The target is a bacterial corrinoid adenosyltransferase, an enzyme that attaches an adenosyl group to the cobalt of cobalamin. The site is a helical surface rich in charged side chains, bordered by a partly hydrophobic loop. The binder is a nanobody, with binding loops CDR1, CDR2 and CDR3. Every structure and binding effect described here is a computed prediction, not a measurement.

Target sequence: MSKSSVYTKTGDQDETSLVSGTRKKKSDVRIDLYGEVDELNSHLGVLRTLIPNEKTLIHNPESTLVHLQHKLFDLGSMLACESDKWESYKLPVITIHSVQLLEDEIDKMDEILPKLKNFILPGGSRAGAYSHVLRTVSRRCERKLVEFHELGHKIPENSLELLNRMSDYFFILSRYLNFAESESETIWEKGH

Starting nanobody, the first running best: QVQLQESGGGLVQPGGSLRLSCAASGRIYSFYTMGWFRQAPGKGREFVASIRRSGSNTDYTDSVKGRFTISRDNAKNTMYLQMNNLKPEDTATYYCARALEYYPLNSEEFVSHWGQGTQVTVSS

Predicted complex (target, then binder):
Amino acid sequence: MSKSSVYTKTGDQDETSLVSGTRKKKSDVRIDLYGEVDELNSHLGVLRTLIPNEKTLIHNPESTLVHLQHKLFDLGSMLACESDKWESYKLPVITIHSVQLLEDEIDKMDEILPKLKNFILPGGSRAGAYSHVLRTVSRRCERKLVEFHELGHKIPENSLELLNRMSDYFFILSRYLNFAESESETIWEKGH
Amino acid sequence: QVQLQESGGGLVQPGGSLRLSCAASGRIYSFYTMGWFRQAPGKGREFVASIRRSGSNTDYTDSVKGRFTISRDNAKNTMYLQMNNLKPEDTATYYCARALEYYPLNSEEFVSHWGQGTQVTVSS
């Protein structure tokens, strides 16, 4: 397969650009952001190994998780490349459809789950707890993308919405997986 | 940083209609559950309606179901409450609210940000 987004962080060219103040600063942020997206995608791979393979799941998240891995790879390929080359290289486009897919999944799981009445601690089953890890990593990734944008870089369309919706998705997915695996959620006891 | 500004309140006769607006400033409005609470004189603040970020999942307190419609326009960073067939018991200060991240607006405990409020008065 292509050595595209995974290997665009080779040091030869980026190390040369790190000498200039502005170029070094921009290069560091781009490399850092690409690495964050790659890390998030790796965490998704781990979560997929933890999802129970039981027919009792009302919604099996596997296809959604695989879709997200494809979109994160797409995002990484765009971020590894200057924005003026996105069209000429025919790099993939993240459409609003991916955001809508997550919104639909969130709504379906939320309809099944009891309404929250208390703050909960992240945890539960292995898959449920790991979904919380993905929630926080998604948020970190979103913050890095915002920082990248605020420095004047163009970002892929729908990418901020996708990352933000991913963190919401992983919150509700954690609750759903705990529910599906009959794991209780621990209520936060203020001051405990 | 995040500011919520209500508008559209006023005086209206019973059976009339009003449309409240809530303009949100700041980043990432489209990512939060938004809603309305109201407070009548001498009473506590009560939940009225909420809408999730997608716009498709809404919730209403029983006394307003069928009369009030909540909506949002994420492009304009604005939420609306269409209030039809208003009754004197709808008289209150109406507050725009944003939920804590991940949490619903079924309780004041989950509200992260409040607007300043807009007065709705229903009287003949």
């Amino acid at each position: 397969m292509s050595k595209s987004s995974v290997y665009t962080k080779t040091g030869d060219q980026d190390e040369t650009s790190l000498v200039s103040g502005t170029r070094k600063k921009k290069s560091d942020v781009r490399i850092d952001l690409y690495g964050e997206v790659d890390e998030l995608n790796s965490h998704l791979g781990v979560l997929r190994t933890l999802i129970p393979n039981e027919k009792t799941l009302i919604h099996n998240p596997e296809s959604t998780l695989v879709h997200l891995q494809h979109k994160l790879f797409d995002l990484g390929s765009m971020l590894a490349c200057e924005s003026d080359k996105w069209e000429s290289y025919k790099l993939p486009v993240i459409t609003i459809h991916s955001v809508q897919l997550l919104e639909d999944e969130i709504d379906k799981m939320d309809e099944i789950l009891p309404k929250l009445k208390n703050f909960i601690l992240p945890g539960g089953s292995r898959a449920g707890a790991y979904s919380h890890v993905l929630r926080t990593v998604s948020r970190r990734c979103e913050r890095k993308l915002v920082e990248f944008h605020e420095l004047g870089h163009k970002i892929p369309e729908n990418s901020l919405e996708l990352l933000n919706r991913m963190s919401d998705y992983f919150f509700i997915l954690s609750r759903y997986l705990n529910f599906a695996e009959s794991e209780s959620e621990t209520i936060w006891e203020k001051g405990h | 940083q995040v500011q919520l500004q209500e508008s559209g309140g006023g005086l209206v006769q019973p059976g009339g209609s009003l449309r409240l607006s809530c303009a949100a400033s700041g980043r990432i409005y489209s990512f939060y559950t938004m809603g309305w609470f109201r407070q009548a004189p001498g009473k506590g603040r009560e939940f009225v309606a909420s809408i999730r970020r997608s716009g498709s999942n809404t919730d209403y307190t029983d006394s307003v179901k069928g009369r009030f419609t909540i909506s949002r326009d994420n492009a304009k960073n604005t939420m609306y409450l269409q209030m039809n067939n208003l009754k004197p018991e709808d008289t209150a200060t109406y507050y725009c609210a944003r939920a804590l991240e991940y949490y619903p607006l079924n309780s004041e405990e989950f509200v992260s940000h409040w607007g300043q409020g807009t007065q709705v008065t229903v009287s003949s």

Residues are numbered sequentially along each chain, not by an antibody scheme. Substitutions are always in the nanobody, and target residues are identified as such.

What happens with F31W/E101Y/Y102E/F110V, spanning CDR1 and CDR3?

Prediction: Binding is expected to weaken. Originally, F31 rests against target E161, N164 and R165, and E101 forms a salt bridge with target R139. Y102 lies among target R135, R139, S167, D168 and F171, while F110 covers target K117, N118 and F119. The variant has no reliable placement, and no single substitution can be blamed.

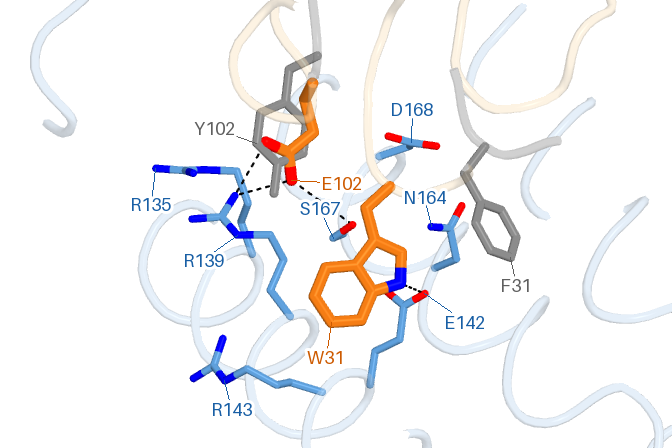
Y102E and F31W near target R135, R139, N164 and D168, with old side chains gray, new ones orange and target residues blue. Here and below, any dashes link polar atoms that lie close in one sampled model; the discussion ignores those that don't recur across predictions.

How does L100T/E101V/Y103D/F110W, all in CDR3, compare with the start?

Prediction: It is less likely to bind, by the model, and its position is uncertain. L100 originally touches target F119. Y103 nestles against target L116, F119 and F171 and hydrogen-bonds to the backbone of target I120. A short, charged aspartate probably suits that greasy patch poorly, and valine cannot keep the E101 salt bridge.

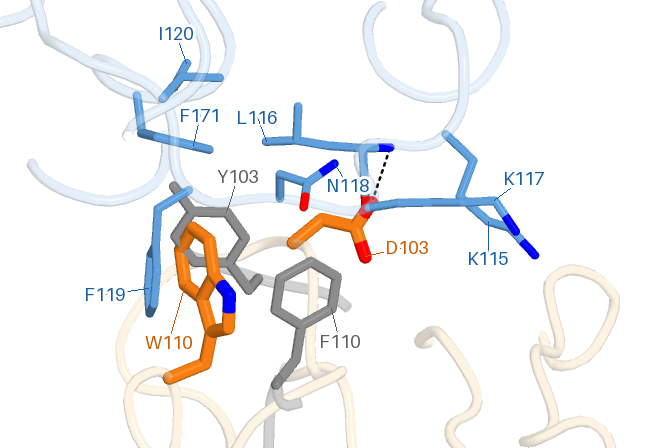
Y103D and F110W beside target L116, K117, N118, F119 and F171.

What about R27M/Y103I, in CDR1 and CDR3?

Prediction: The calculation disfavors it and settles on no clear arrangement. Methionine cannot reproduce the salt bridge from R27 to target E150. Isoleucine is hydrophobic but lacks the ring and hydroxyl of Y103. Either loss could matter.

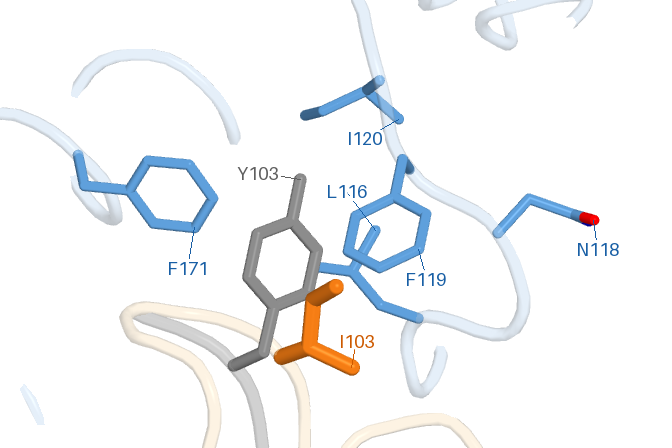
Y103I, laid onto the earlier pose, near target L116, F119, I120 and F171.

What does R27K/R52D/S56R/Y103N do across the three loops?

Prediction: Predicted affinity falls. In CDR2 of the running best, R52 pairs with target D110 and S56 hydrogen-bonds to target D107. Aspartate at 52 could be repelled by these acids, and asparagine offers little to the hydrophobic neighbors of Y103. With no dependable model of the complex, both explanations are tentative.

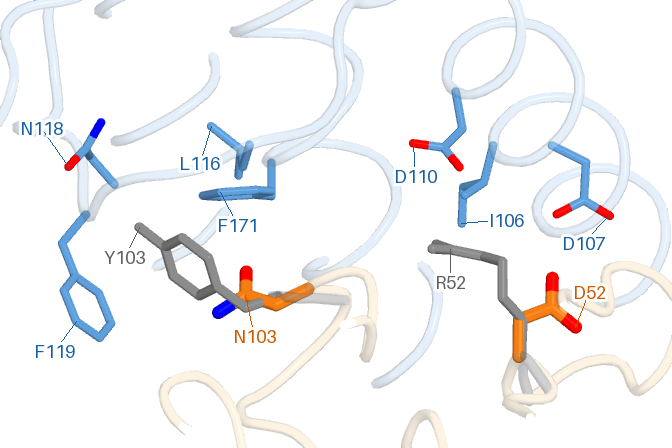
Y103N and R52D, laid onto the earlier pose, with target D107, D110, L116 and F119.

How does the CDR2 pair R53Y/N57R fare?

Prediction: It is predicted to strengthen binding and becomes the running best. R53 pairs with target D168 but sits close to the like charge of target R165. Y53 instead lies against target E103 and R165 and hydrogen-bonds to D168. Where N57 only grazes target D107 and D110, R57 forms salt bridges with both.

Nearby, S56 switches its hydrogen bond to target E103, and the salt bridges from R52 to target D110 and D59 to target K115 disappear. Relieved repulsion and new charge pairing plausibly outweigh those losses, though neither substitution is tested alone.

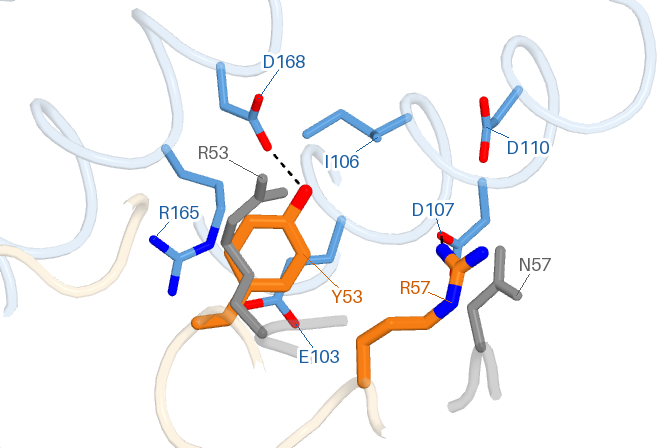
R53Y and N57R with target E103, D107, D110, R165 and D168.

With R53Y/N57R carried forward, what is the effect of Y102E/F110I in CDR3?

Prediction: The predicted effect is strongly negative, and the nanobody finds no convincing position. The variant gives up the ring beside target R135 and R139 and the ring covering target K117 to F119. Glutamate could in principle pair with those arginines, so the result cannot be pinned on position 102.

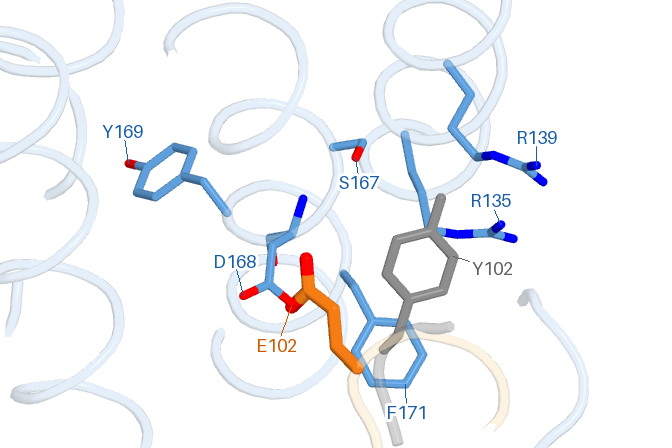
Y102E, laid onto the earlier pose, among target R135, R139, S167, D168 and F171.

Where does S54D/Y103I, in CDR2 and CDR3, leave the design?

Prediction: It is much less likely to bind, by the model, with no trustworthy pose. S54 has no persistent target contact in the running best, whereas Y103 is well embedded. Losing the tyrosine is the likelier cause, although aspartate also adds negative charge near an acidic surface.

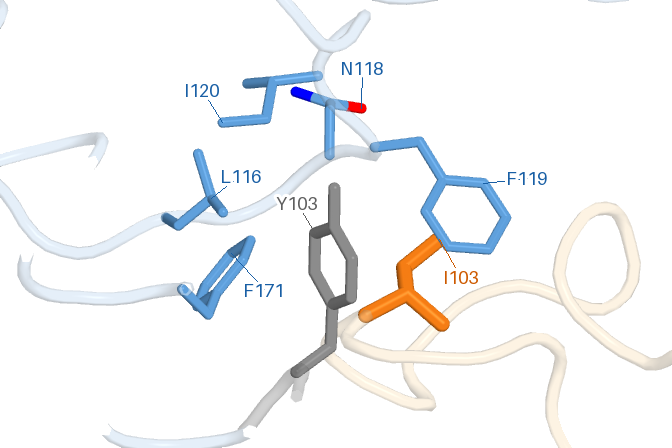
Y103I beside target L116, F119, I120 and F171.

What follows from S30P/Y53K/Y103T/E109D, which alters every loop?

Prediction: Predicted affinity falls sharply, and the placement is unresolved. Proline cannot offer the hydrogen bond that S30 makes to target N164. Lysine may restore repulsion with target R165, and threonine is much smaller than Y103. E109 only brushes target K117 and F119, so shortening it may matter less.

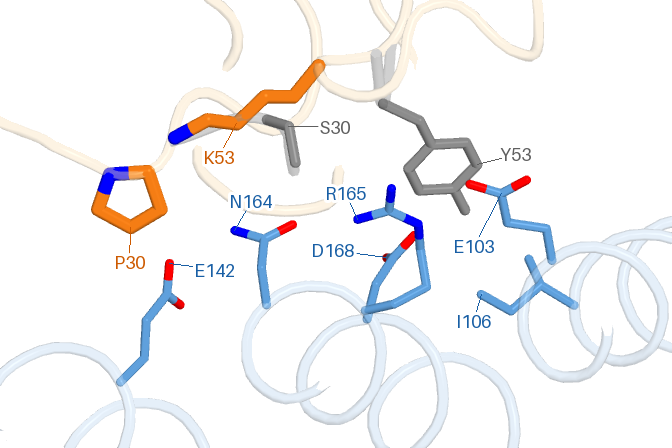
Y53K and S30P, laid onto the earlier pose, near target E103, N164, R165 and D168.

How is Y29R/F31I/Y102D/Y103F, in CDR1 and CDR3, received?

Prediction: The calculation strongly disfavors it and yields no reliable complex. Y29 is peripheral, but F31 leans on target N164 and hydrogen-bonds to it through its own backbone. Aspartate shortens the reach of position 102 toward the target arginines. Phenylalanine keeps the ring at 103 but lacks the hydroxyl that probably bonds to target I120. Their separate effects are unknown.

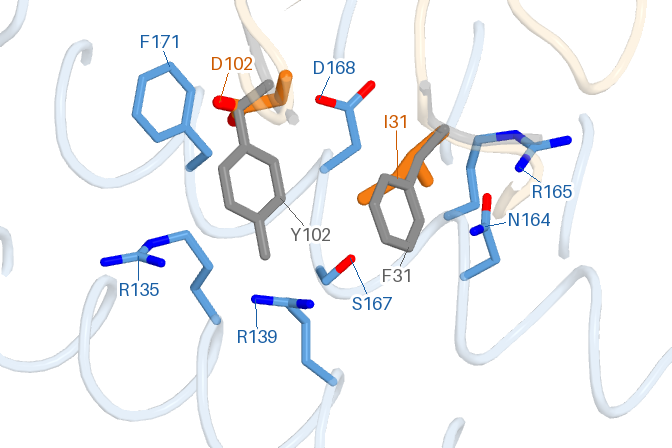
Y102D and F31I, laid onto the earlier pose, with target R135, R139, N164 and D168.

What comes of F31L/Y53W, in CDR1 and CDR2?

Prediction: Binding is expected to weaken greatly, and no clear pose emerges. Leucine removes the ring beside target N164. Tryptophan is bulkier than Y53 and lacks its hydroxyl, so it may fit poorly among target E103, R165 and D168. Shape could matter at either position.

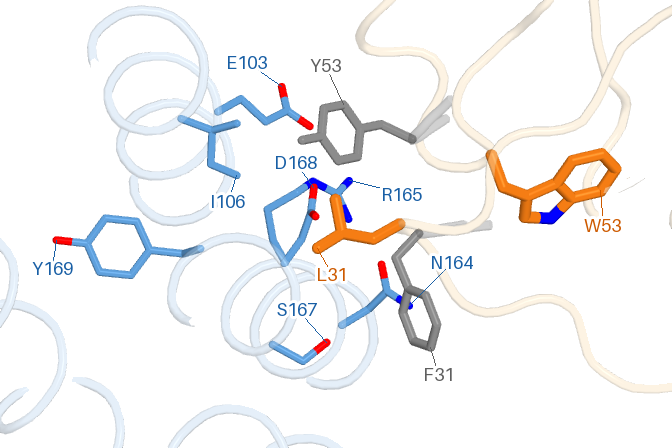
F31L and Y53W, laid onto the earlier pose, near target E103, N164, R165 and D168.

What does the model make of Y29F/S56G/L100F/Y103F, spread over all three loops?

Prediction: The predicted effect is heavily negative, with the docking left in doubt. Glycine removes the side chain of S56, which hydrogen-bonds to target E103, and a ring at 100 may crowd target F119. Y103 again loses its hydroxyl, a recurring suspect that is not isolated here.

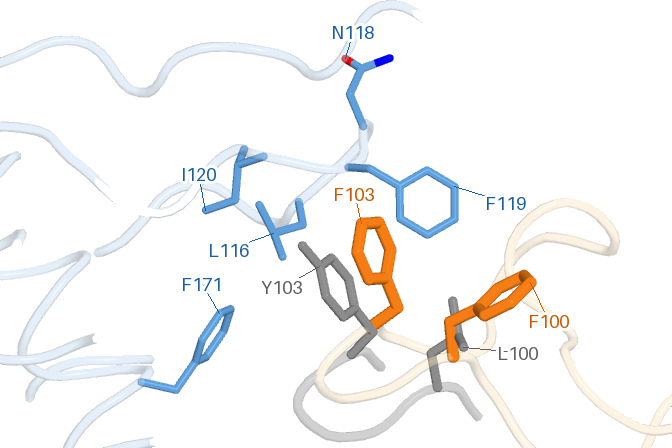
Y103F and L100F beside target L116, F119, I120 and F171.

How does E109L/S112A in CDR3 turn out?

Prediction: Predicted affinity rises, making this the running best. L109 settles against target F119, which E109 merely skims. Position 112 has no lasting target contact before or after, so leucine meeting the aromatic ring is the more plausible cause.

Elsewhere, F31 gains contact with target E142 and R57 lies closer against target D107. Y53 loses its hydrogen bond to target D168, R57 loses its salt bridge to target D110, and E101 fits less closely against target R139.

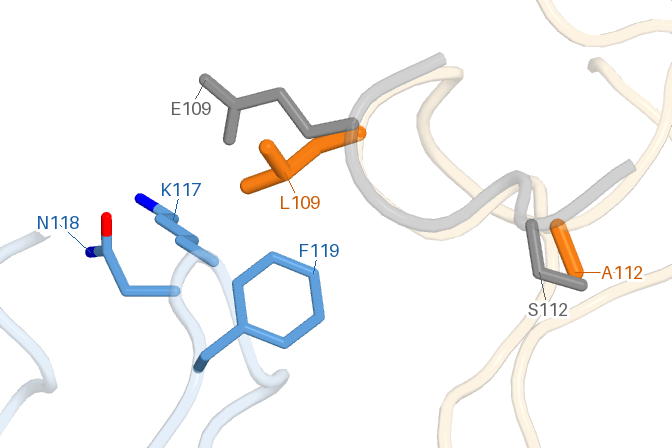
E109L and S112A with target K117, N118 and F119.

With E109L/S112A also kept, what does R52L/R57V/E101D/F110R do in CDR2 and CDR3?

Prediction: This variant is disfavored by the calculation, and it binds in a different modelled pose. R52 and R57 both lose salt bridges to target D107, with L52 now touching target L116 and V57 grazing target K117 to F119. D101 pairs with target R135 instead of R139. R110 makes no steady contact where F110 covers the target loop. Losing both charged and aromatic anchors may explain the shift.

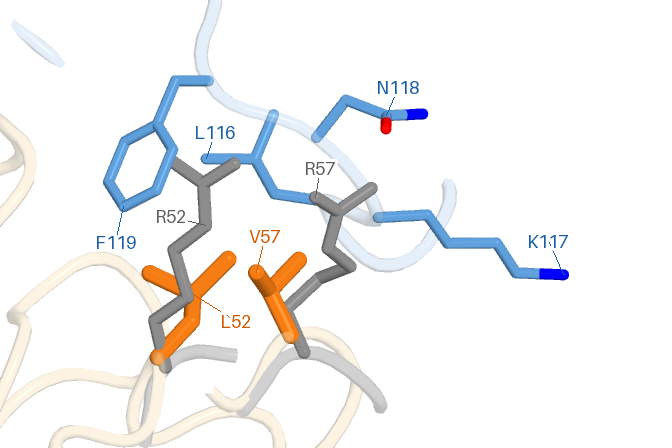
R57V and R52L near target L116, K117, N118 and F119, with the old binder laid onto the new pose.

What is the effect of E101G/L109E in CDR3?

Prediction: It is predicted to weaken binding. Glycine gives up the salt bridge to target R139, and E109 has only slight contact with target F119, against which leucine rests. Y53 regains its hydrogen bond to target D168, while R52 loses its salt bridge to target D107. Both substitutions remove interactions, so either could contribute.

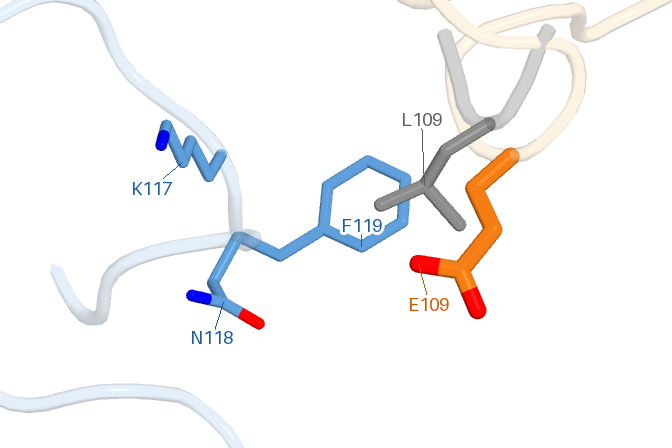
L109E beside target K117, N118 and F119.

How does R52K/L100Q/Y102E/L109I, in CDR2 and CDR3, compare?

Prediction: It is more likely to bind, by the model, and becomes the running best. E102 forms salt bridges with target R135 and R139 and a hydrogen bond to target S167, while keeping the tyrosine's contact with target F171. Q100 still touches target F119, and E101 draws closer against target R139. In contrast, K52 loses the link to target D107, R57 lies less closely against that aspartate, and I109 only skims the target loop.

The new charge pairing is the likeliest source of the gain, though it is not isolated. Both earlier variants containing Y102E also replace F110, which may explain their different outcome.

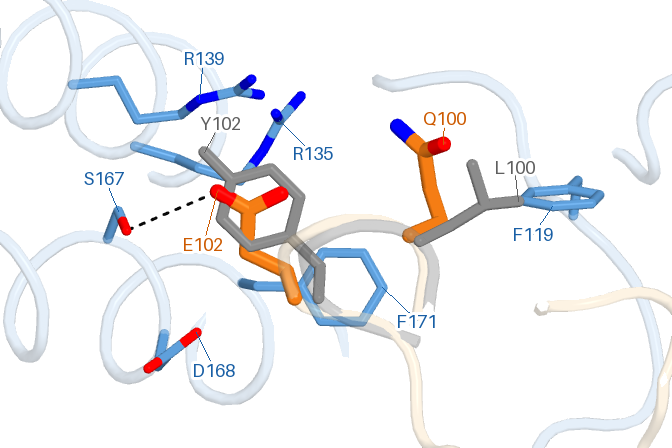
Y102E and L100Q with target F119, R135, R139, S167 and F171.

This variant is the overall best, predicted to bind far better than the start, with a confidently modelled interface. It carries R52K/R53Y/N57R/L100Q/Y102E/E109I/S112A.

Final sequence: QVQLQESGGGLVQPGGSLRLSCAASGRIYSFYTMGWFRQAPGKGREFVASIKYSGSRTDYTDSVKGRFTISRDNAKNTMYLQMNNLKPEDTATYYCARAQEEYPLNSEIFVAHWGQGTQVTVSS

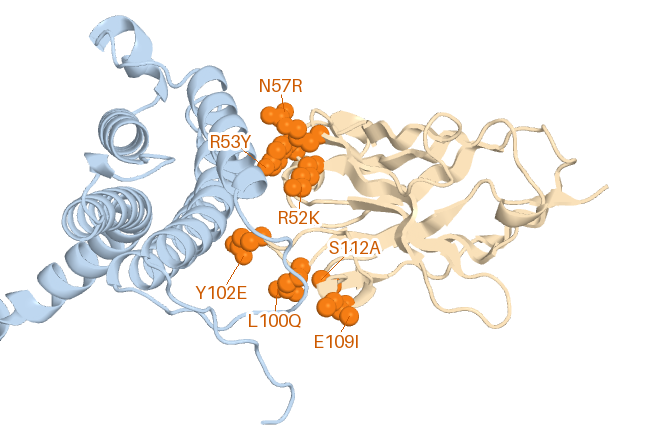
The final complex, with the target pale blue, the nanobody pale orange and side chains that differ from the start as orange spheres.

For this target, the predictions favor aromatic contact with the loop and complementary charges on the helices. Nanobody Y103 fits against target L116, F119 and F171 and bonds to the backbone of target I120, while nanobody F110 covers target L116 to F119. Glutamates at 101 and 102 suit the basic patch of target R135 and R139, and arginine at 57 suits target D104 and D107. Tyrosine at 53 lies against target E103 and R165, and phenylalanine at 31 meets target L160, E161 and N164. Beside target F119, glutamine is accommodated at 100, and the favored variants lean toward an aliphatic residue at 109.

The predictions argue against replacing Y103, even with phenylalanine, and against replacing F110, F31 or E101. They also suggest avoiding a positive charge or tryptophan at 53. Because every variant combines substitutions, these preferences are inferred from patterns rather than established one residue at a time.